Side-chain swaps in an antibody Fv directed at RaiA

The target is the ribosome-associated translation inhibitor RaiA from a Verrucomicrobiota bacterium. The site spans two helices, the loop leading into the first, and parts of the neighboring strands.

Target sequence: MKIQFRIRGLNASASLRAWLEQQLERLQSLIPVTTAEVVLEQQRDNAPAFRAHVHLAVPGPDIHAAARDHTLEAAWLKVAKNLRQQIERRKTRQQLRHKGHRQHPLTTSRWSGTPVAARV

Starting Fv: VH: QVQLLESGGKLVKPGGSLRLSCAASGFTFKKYYMIWIRQAPGKGLEWISYIGRSGSTIIYADSLMGRFTISRDNAKNSLYLQMNSLRTEDTAVYYCAREGLIPLSRFKPVAPISHWGQGTLVTVSS VL: DIVMTQSPLSLPVTPGEPASISCRSSQSLFDVLLGNLLEWYLQKPGQSPQLLIYLASKRYSGVPDRFSGSGSGTDFTLKISRVEAEDAGVYYCMQGVGSTETFGGGTKVEIK

Modelled complex:
């Protein structure tokens, strides 16, 4: 997994980067991730001041999530929850196809062309 | 138990190149940031660079000015430092080091430099 | 770059007596997520450095309780309540708040 960080208005310490990589590896345990782009900001003139935005390159359409909160951890937890929900929905569709369920024509566009490795 | 073993230090002429290696064992290498630190004879510690778990996050000390390249091979549990355009002021013991992931809370590790190798001596001299 | 300044440069100490080492940074080491990102390291003669203190005041695993760290922001102190012969060596502070990390110049503790 290739990781790109953009950190603005915050200290870009080794500890922060290690924390982010640990969080991203938890997501990668659920779905193969090729590239993760992470934007973290503290905008002191906004309320809530902390923003997180994540873009994951995964099999099929890429997934994005963004959130704000009064702490960076809370903003991150909102983003992570959103990303996990998108991953779980994609994996559930994949599992139904592998069990031999017939696909309804209206649902094939969400799941077509991208098998997901069950590494979780 | 964590073990870090540097190798490749030797005498090199100014302008030369040298690649240092660090063999890691006793921990899951790919889960940790790795670090190079050096110490000139009779001098203090100088942080050089760290590299993230995947090798995509790399930060260098400004003083190196692009002469050194940190890399890692997670399949071989190995950390590397490629040193080019060596100068006499690069003479030092070079330490391989690993971050400690000490949980401050469930979701916030702090990462001090908790484990150090024994070092390898690089001498740059005519 | 964040400049780390240690004092004194050399500290002769009689065994059993206390020692105190100062570290100042050119800017605050307080991080809104993690607290004061200041660490202390000891390098004993002929050995690799070892971690003593992280987050300004927390002892690393296996470090004796005679070692204590204190301070915040820009001013930090390492104290040894009763110096033992094995405590001889060079003590370094290091800041972990910047994207690049920097050590202080070192304080040599000598046992008299």

Residues are numbered sequentially along each chain. Antibody residues are labeled heavy-chain or light-chain, and the residues they contact are the target's. Every structure and binding outcome described here is computed, and none is measured.

The first variant combines heavy-chain R53S and L104V with light-chain S99E. Heavy-chain R53, in CDR-H2, lies against target E21 and Q22 and forms a salt bridge with E25. Heavy-chain L104 has no steady contact, and light-chain S99 grazes A12 and R17. Together the swaps are predicted to improve binding, and all are kept. The new serine retains a backbone hydrogen bond to E21 and adds a side-chain one, while the new glutamate pairs with R17. These gains may outweigh the lost salt bridge, although no single swap can be credited.

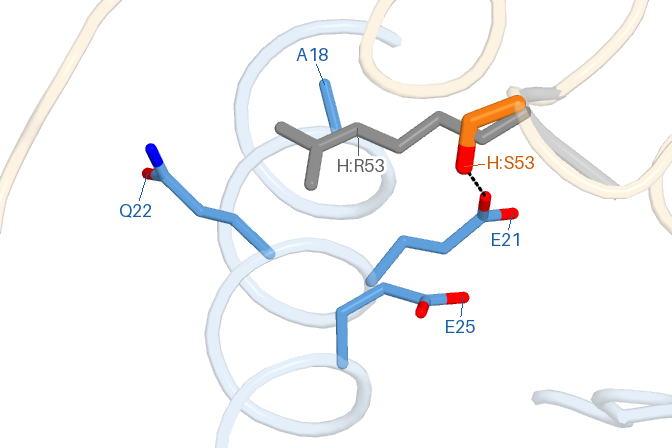
Heavy-chain R53S, with the old side chain in gray, the new one in orange, and target A18, E21, Q22 and E25 in blue. Dashes in these pictures mark polar contacts in a single prediction; the text counts only contacts that most of the models share.

Heavy-chain K108F replaces a CDR-H3 lysine that rests against target E73 and pairs with its charge. The swap is predicted to impair binding severely and is dropped. No reliable pose emerges, so loss of the salt bridge is only a possible cause.

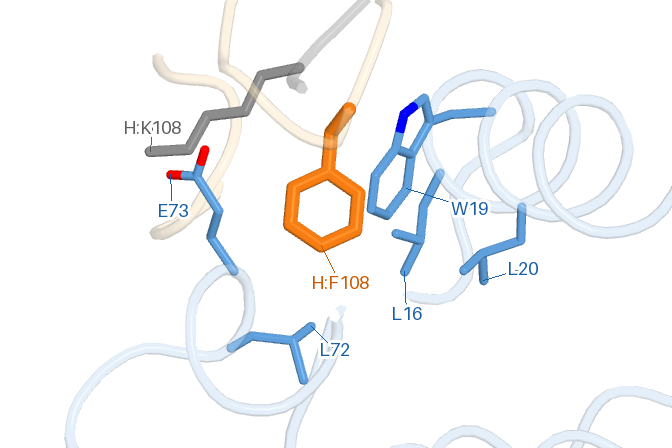
Heavy-chain K108F laid onto the earlier design's pose, near target W19, L72 and E73.

Heavy-chain Y33L changes a CDR-H1 tyrosine that contacts R17, A18 and E21 and hydrogen-bonds to E21. This variant is predicted to improve binding and becomes the best design so far. The leucine touches only A18, while heavy-chain Y50 gives up A14 and gains a hydrogen bond to R17. A smaller side chain may let its neighbors settle better against the helix.

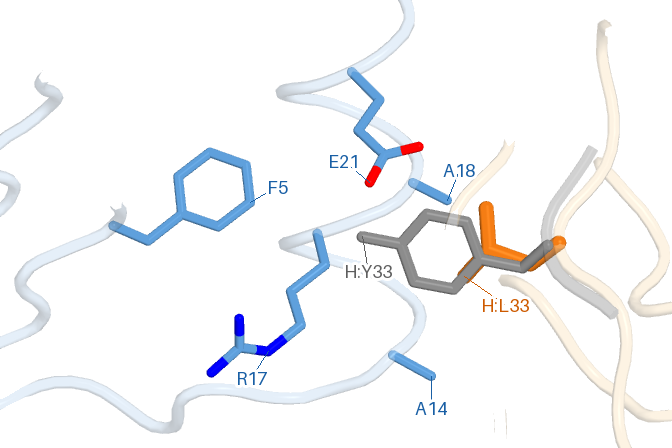
Heavy-chain Y33L beside target R17, A18 and E21.

Light-chain F30Y adds a hydroxyl to a CDR-L1 ring that only brushes N11. Predicted binding is essentially unchanged, and the swap is left out. The tyrosine is just as peripheral, and its hydroxyl apparently finds no partner.

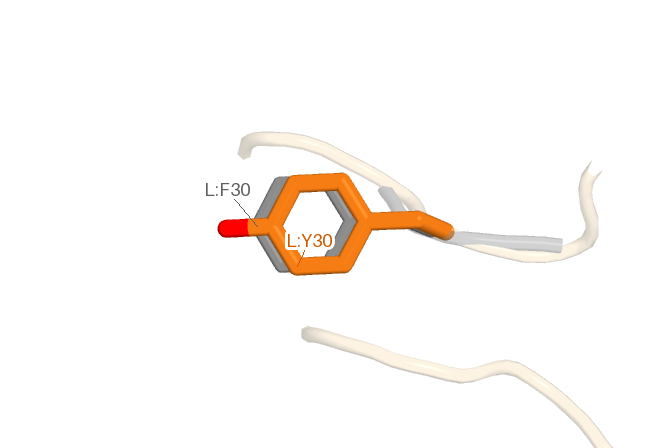
Light-chain F30Y, with no target residue close enough to draw.

Heavy-chain K108F is now made in the best design so far, where the lysine contacts W19 and forms a salt bridge with E73. Here it is predicted to improve binding, and it is kept. The phenylalanine lies against W19, L72 and E73, a partly nonpolar patch that plausibly suits a ring. The two attempts differ only by heavy-chain Y33L, which suggests that a swap in one loop can alter what another accommodates.

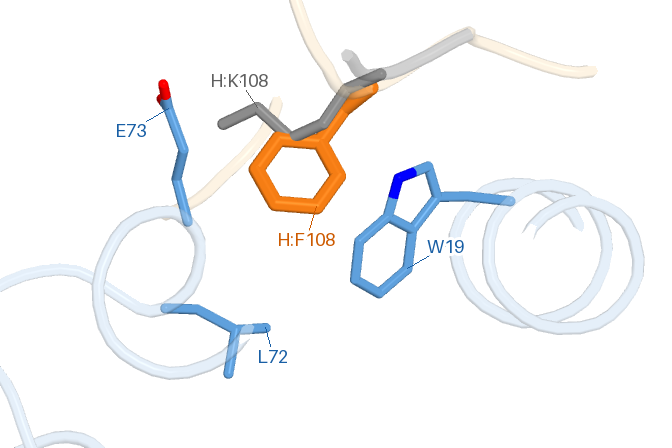
Heavy-chain K108F beside target W19, L72 and E73.

The next variant joins heavy-chain T57Y and P112V with light-chain L33F. The threonine contacts F5 and hydrogen-bonds to E21, the proline has no steady contact, and the leucine rests on L72. The combination is predicted to impair binding greatly and is discarded. The tyrosine contacts R17 instead, the valine stays off the target, and the phenylalanine reaches L10, F50 and L72. Heavy-chain L33 also loses A18. The missing hydrogen bond, the added bulk or a CDR-H3 loosened by losing proline could each contribute.

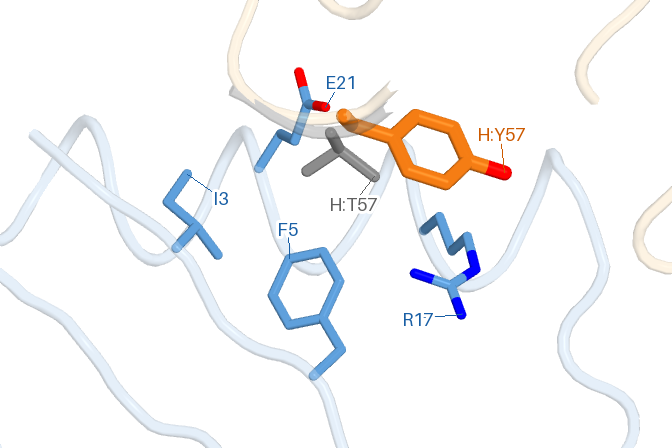
Heavy-chain T57Y among target I3, F5, R17 and E21.

Light-chain L33F is then paired with heavy-chain Y32H. The leucine contacts L72, whereas the tyrosine has no lasting target contact. This pair is predicted to impair binding, so neither swap is kept. The histidine makes no steady contact, and the phenylalanine again spans L10, F50 and L72. Light-chain E99 trades its salt bridge with R17 for a backbone hydrogen bond, so the larger ring may gain its contacts by disturbing the fit nearby.

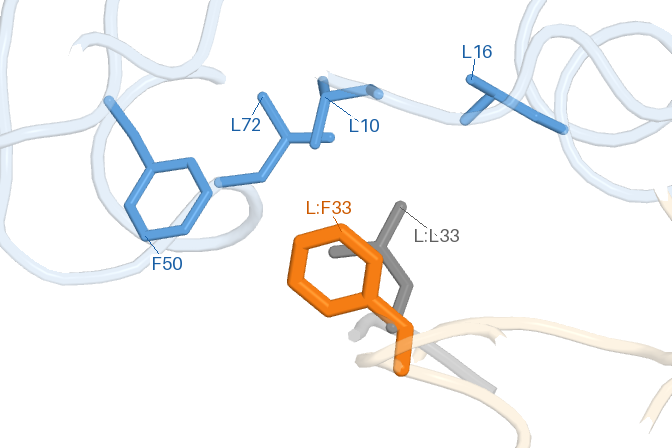
Light-chain L33F among target L10, L16, F50 and L72.

Heavy-chain L33A and light-chain L34F replace two leucines, the first resting on A18 and the second skimming S15. The pair is predicted to improve binding, and both swaps are carried forward. The alanine has no steady contact, but the phenylalanine covers S15 and L16. Heavy-chain S54 gains hydrogen bonds to E21, and heavy-chain S56 meets I3. In exchange, heavy-chain T57 loses its bond to E21, heavy-chain F108 leaves L72, and light-chain E99 loses its salt bridge. Less bulk on one side and more on the other probably reseats the Fv, though the two effects cannot be separated.

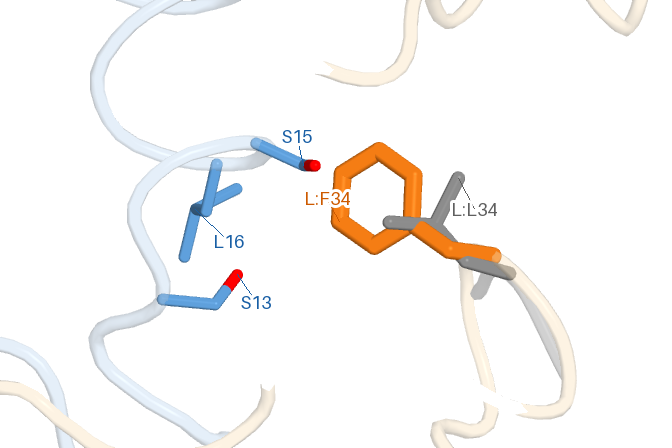
Light-chain L34F beside target S13, S15 and L16.

Heavy-chain T57Y is next combined with light-chain V32I. The threonine now contacts only F5, and the valine lightly touches L10, Q42 and F50. Predicted binding holds level, and neither swap is adopted. The tyrosine reaches F5 and R17, while the isoleucine remains marginal. Heavy-chain A111 gains A14 as heavy-chain L101 loses Q22, so the changes may cancel.

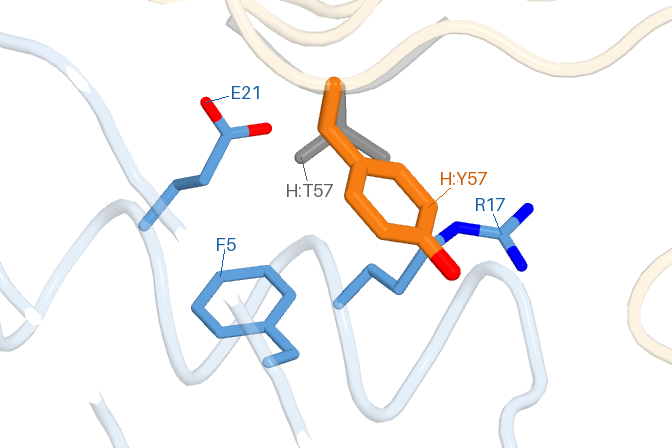
Heavy-chain T57Y near target F5, R17 and E21.

Heavy-chain S54E and light-chain D31A alter two hydrogen-bonding residues, the serine bonded to E21 and the aspartate to N11. The variant is predicted to impair binding and is set aside. Both positions lose their bonds: the glutamate lies against I3, and the alanine scarcely reaches N11. CDR-H3 contacts also shift, and heavy-chain E99 ends up near the like charge of target E21. Lost polar pairing and charge repulsion are likely costs.

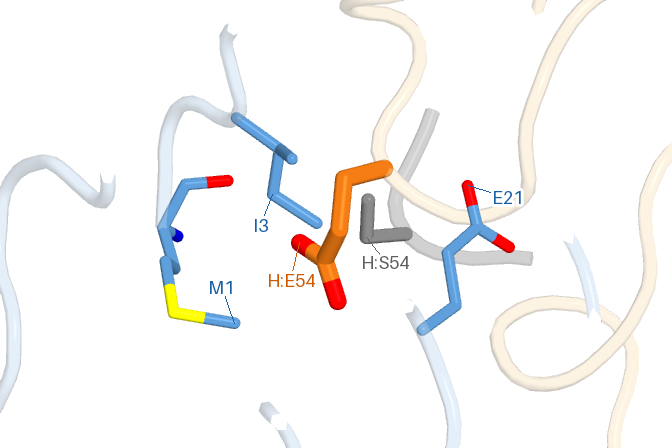
Heavy-chain S54E near target M1, I3 and E21.

Light-chain V32I alone lengthens the valine at the fringe of L10, Q42 and F50. It is predicted to leave binding much as it is, and valine stays. The isoleucine makes the same faint contacts, so one extra carbon seems too little to matter.

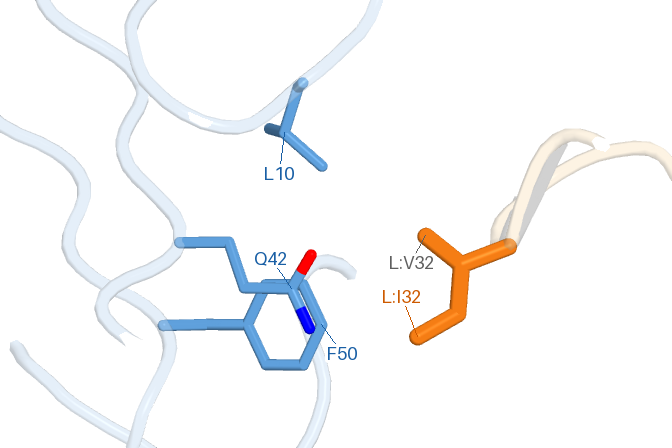
Light-chain V32I near target L10, Q42 and F50.

Light-chain F30Y returns in the present background, where the phenylalanine still grazes N11. The prediction shows no appreciable change in binding, and the swap is not retained. The tyrosine also just grazes N11, consistent with a position at the rim.

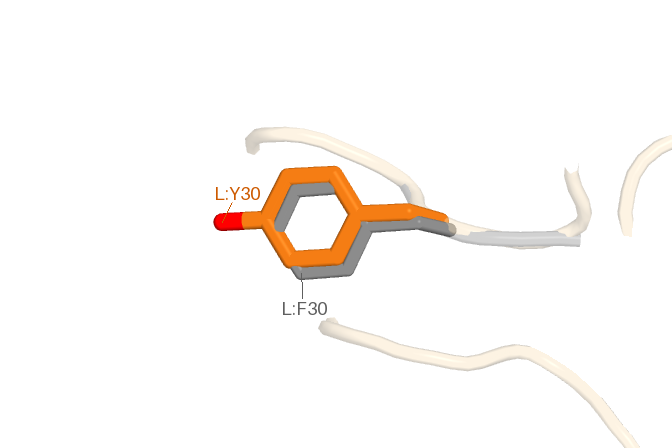
Light-chain F30Y, with no target residue within drawing range.

Another variant combines heavy-chain T57Y with light-chain L33F and E101L. The old residues touch F5, L72 and, faintly, A14, respectively. These swaps are predicted to impair binding and are dropped. The tyrosine adds R17, the phenylalanine adds L10 and F50, and the new leucine has no steady contact. Heavy-chain Y50 loses its hydrogen bond to R17, heavy-chain I59 leaves R17, and heavy-chain L101 leaves Q22. Light-chain L33F is common to three losing variants and is thus a suspect, but it is never tested alone.

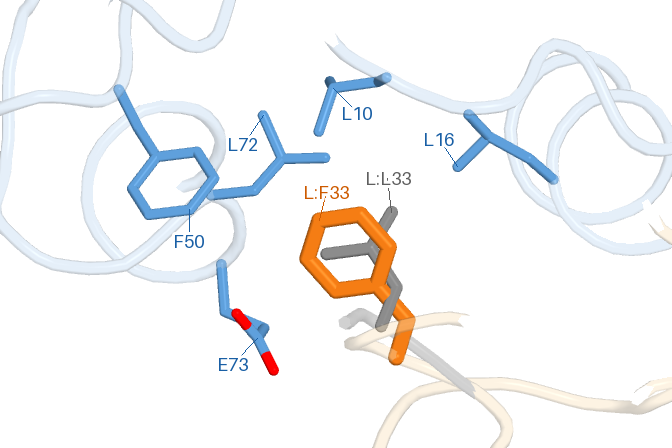
Light-chain L33F with target L10, L16, F50, L72 and E73.

Heavy-chain F108Y adds a hydroxyl to the ring lying against W19. Binding is predicted to stay about the same, so phenylalanine remains. The tyrosine keeps W19 and hydrogen-bonds to the E73 backbone, while heavy-chain L101 loses Q22. The new bond may only repay that loss and the cost of taking the hydroxyl out of water.

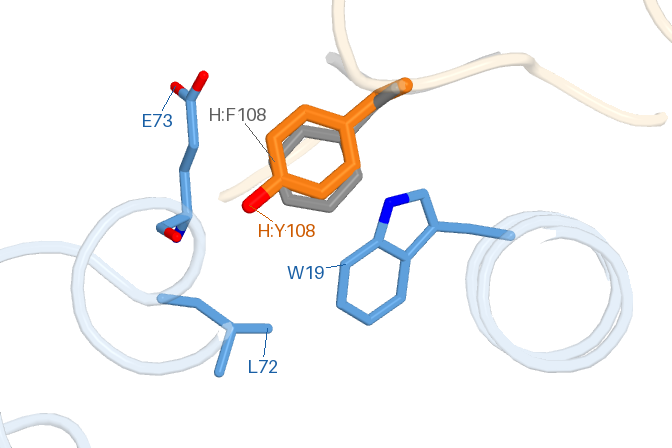
Heavy-chain F108Y beside target W19, L72 and E73.

Heavy-chain L101M changes the CDR-H3 leucine that contacts Q22. The swap is neutral for predicted binding and is not kept. Methionine makes the same contact, although heavy-chain S54 loses a hydrogen bond to E21. Either of these similarly sized nonpolar side chains appears to serve.

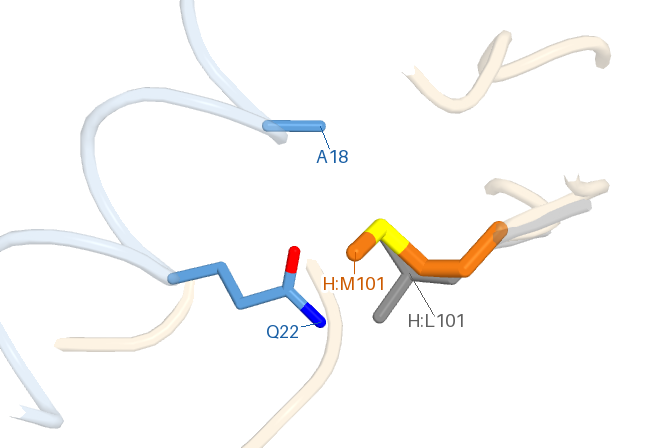
Heavy-chain L101M near target A18 and Q22.

Heavy-chain S53F replaces a serine with both backbone and side-chain hydrogen bonds to E21. Predicted binding hardly moves, and serine stays. The phenylalanine keeps the backbone bond and lies against E21 and Q22. Heavy-chain S54 loses its bonds to E21, and target R17 exchanges a bond with heavy-chain Y50 for a backbone bond with light-chain E99. New packing seems to balance the lost polar contacts.

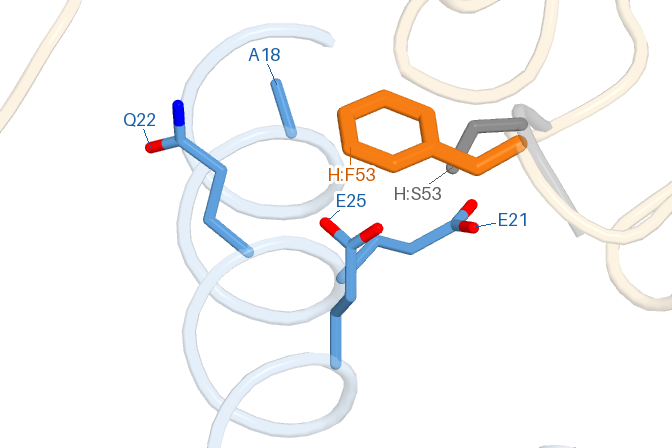
Heavy-chain S53F with target A18, E21, Q22 and E25.

The best design overall carries heavy-chain Y33A, R53S, L104V and K108F with light-chain L34F and S99E. This set is predicted to improve binding greatly over the start, and its interface is modeled with confidence.

Final Fv: VH: QVQLLESGGKLVKPGGSLRLSCAASGFTFKKYAMIWIRQAPGKGLEWISYIGSSGSTIIYADSLMGRFTISRDNAKNSLYLQMNSLRTEDTAVYYCAREGLIPVSRFFPVAPISHWGQGTLVTVSS VL: DIVMTQSPLSLPVTPGEPASISCRSSQSLFDVLFGNLLEWYLQKPGQSPQLLIYLASKRYSGVPDRFSGSGSGTDFTLKISRVEAEDAGVYYCMQGVGETETFGGGTKVEIK

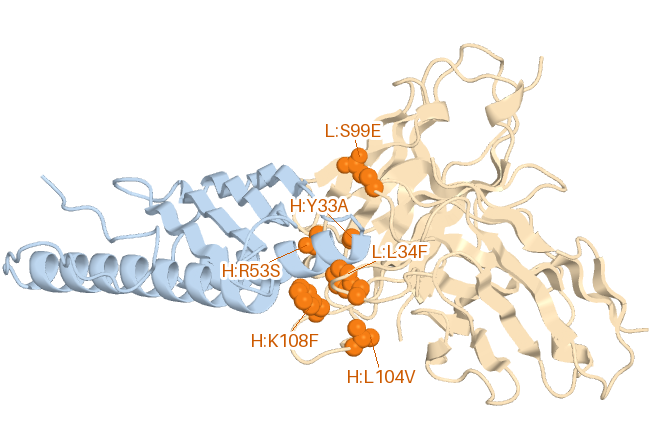
The whole final complex, with the target in pale blue, the Fv in pale orange, and side chains that differ from the start as orange spheres.

The predictions favor nonpolar rings around target W19, supplied by heavy-chain F107, P109 and a phenylalanine or tyrosine at 108, with heavy-chain F107 also reaching E73, W76 and L77. The ring at heavy-chain 108 is favored only once heavy-chain 33 is smaller than tyrosine. Target E21 suits small hydrogen-bonding residues at heavy-chain 53 and 54, and R17 is held by heavy-chain Y50 and I59. On the light chain, the favored arrangement is an aromatic residue at 34 over target S15 and L16, leucine at 33 against L72, and aspartate at 31 bonded to N11.

On the evidence of combined swaps, the predictions disfavor phenylalanine at light-chain 33, and an acid at heavy-chain 54 together with loss of the N11 bond. Conservative swaps at light-chain 30 and 32 offer no predicted gain. Extra contacts at one position should always be weighed against those lost across the rest of the site.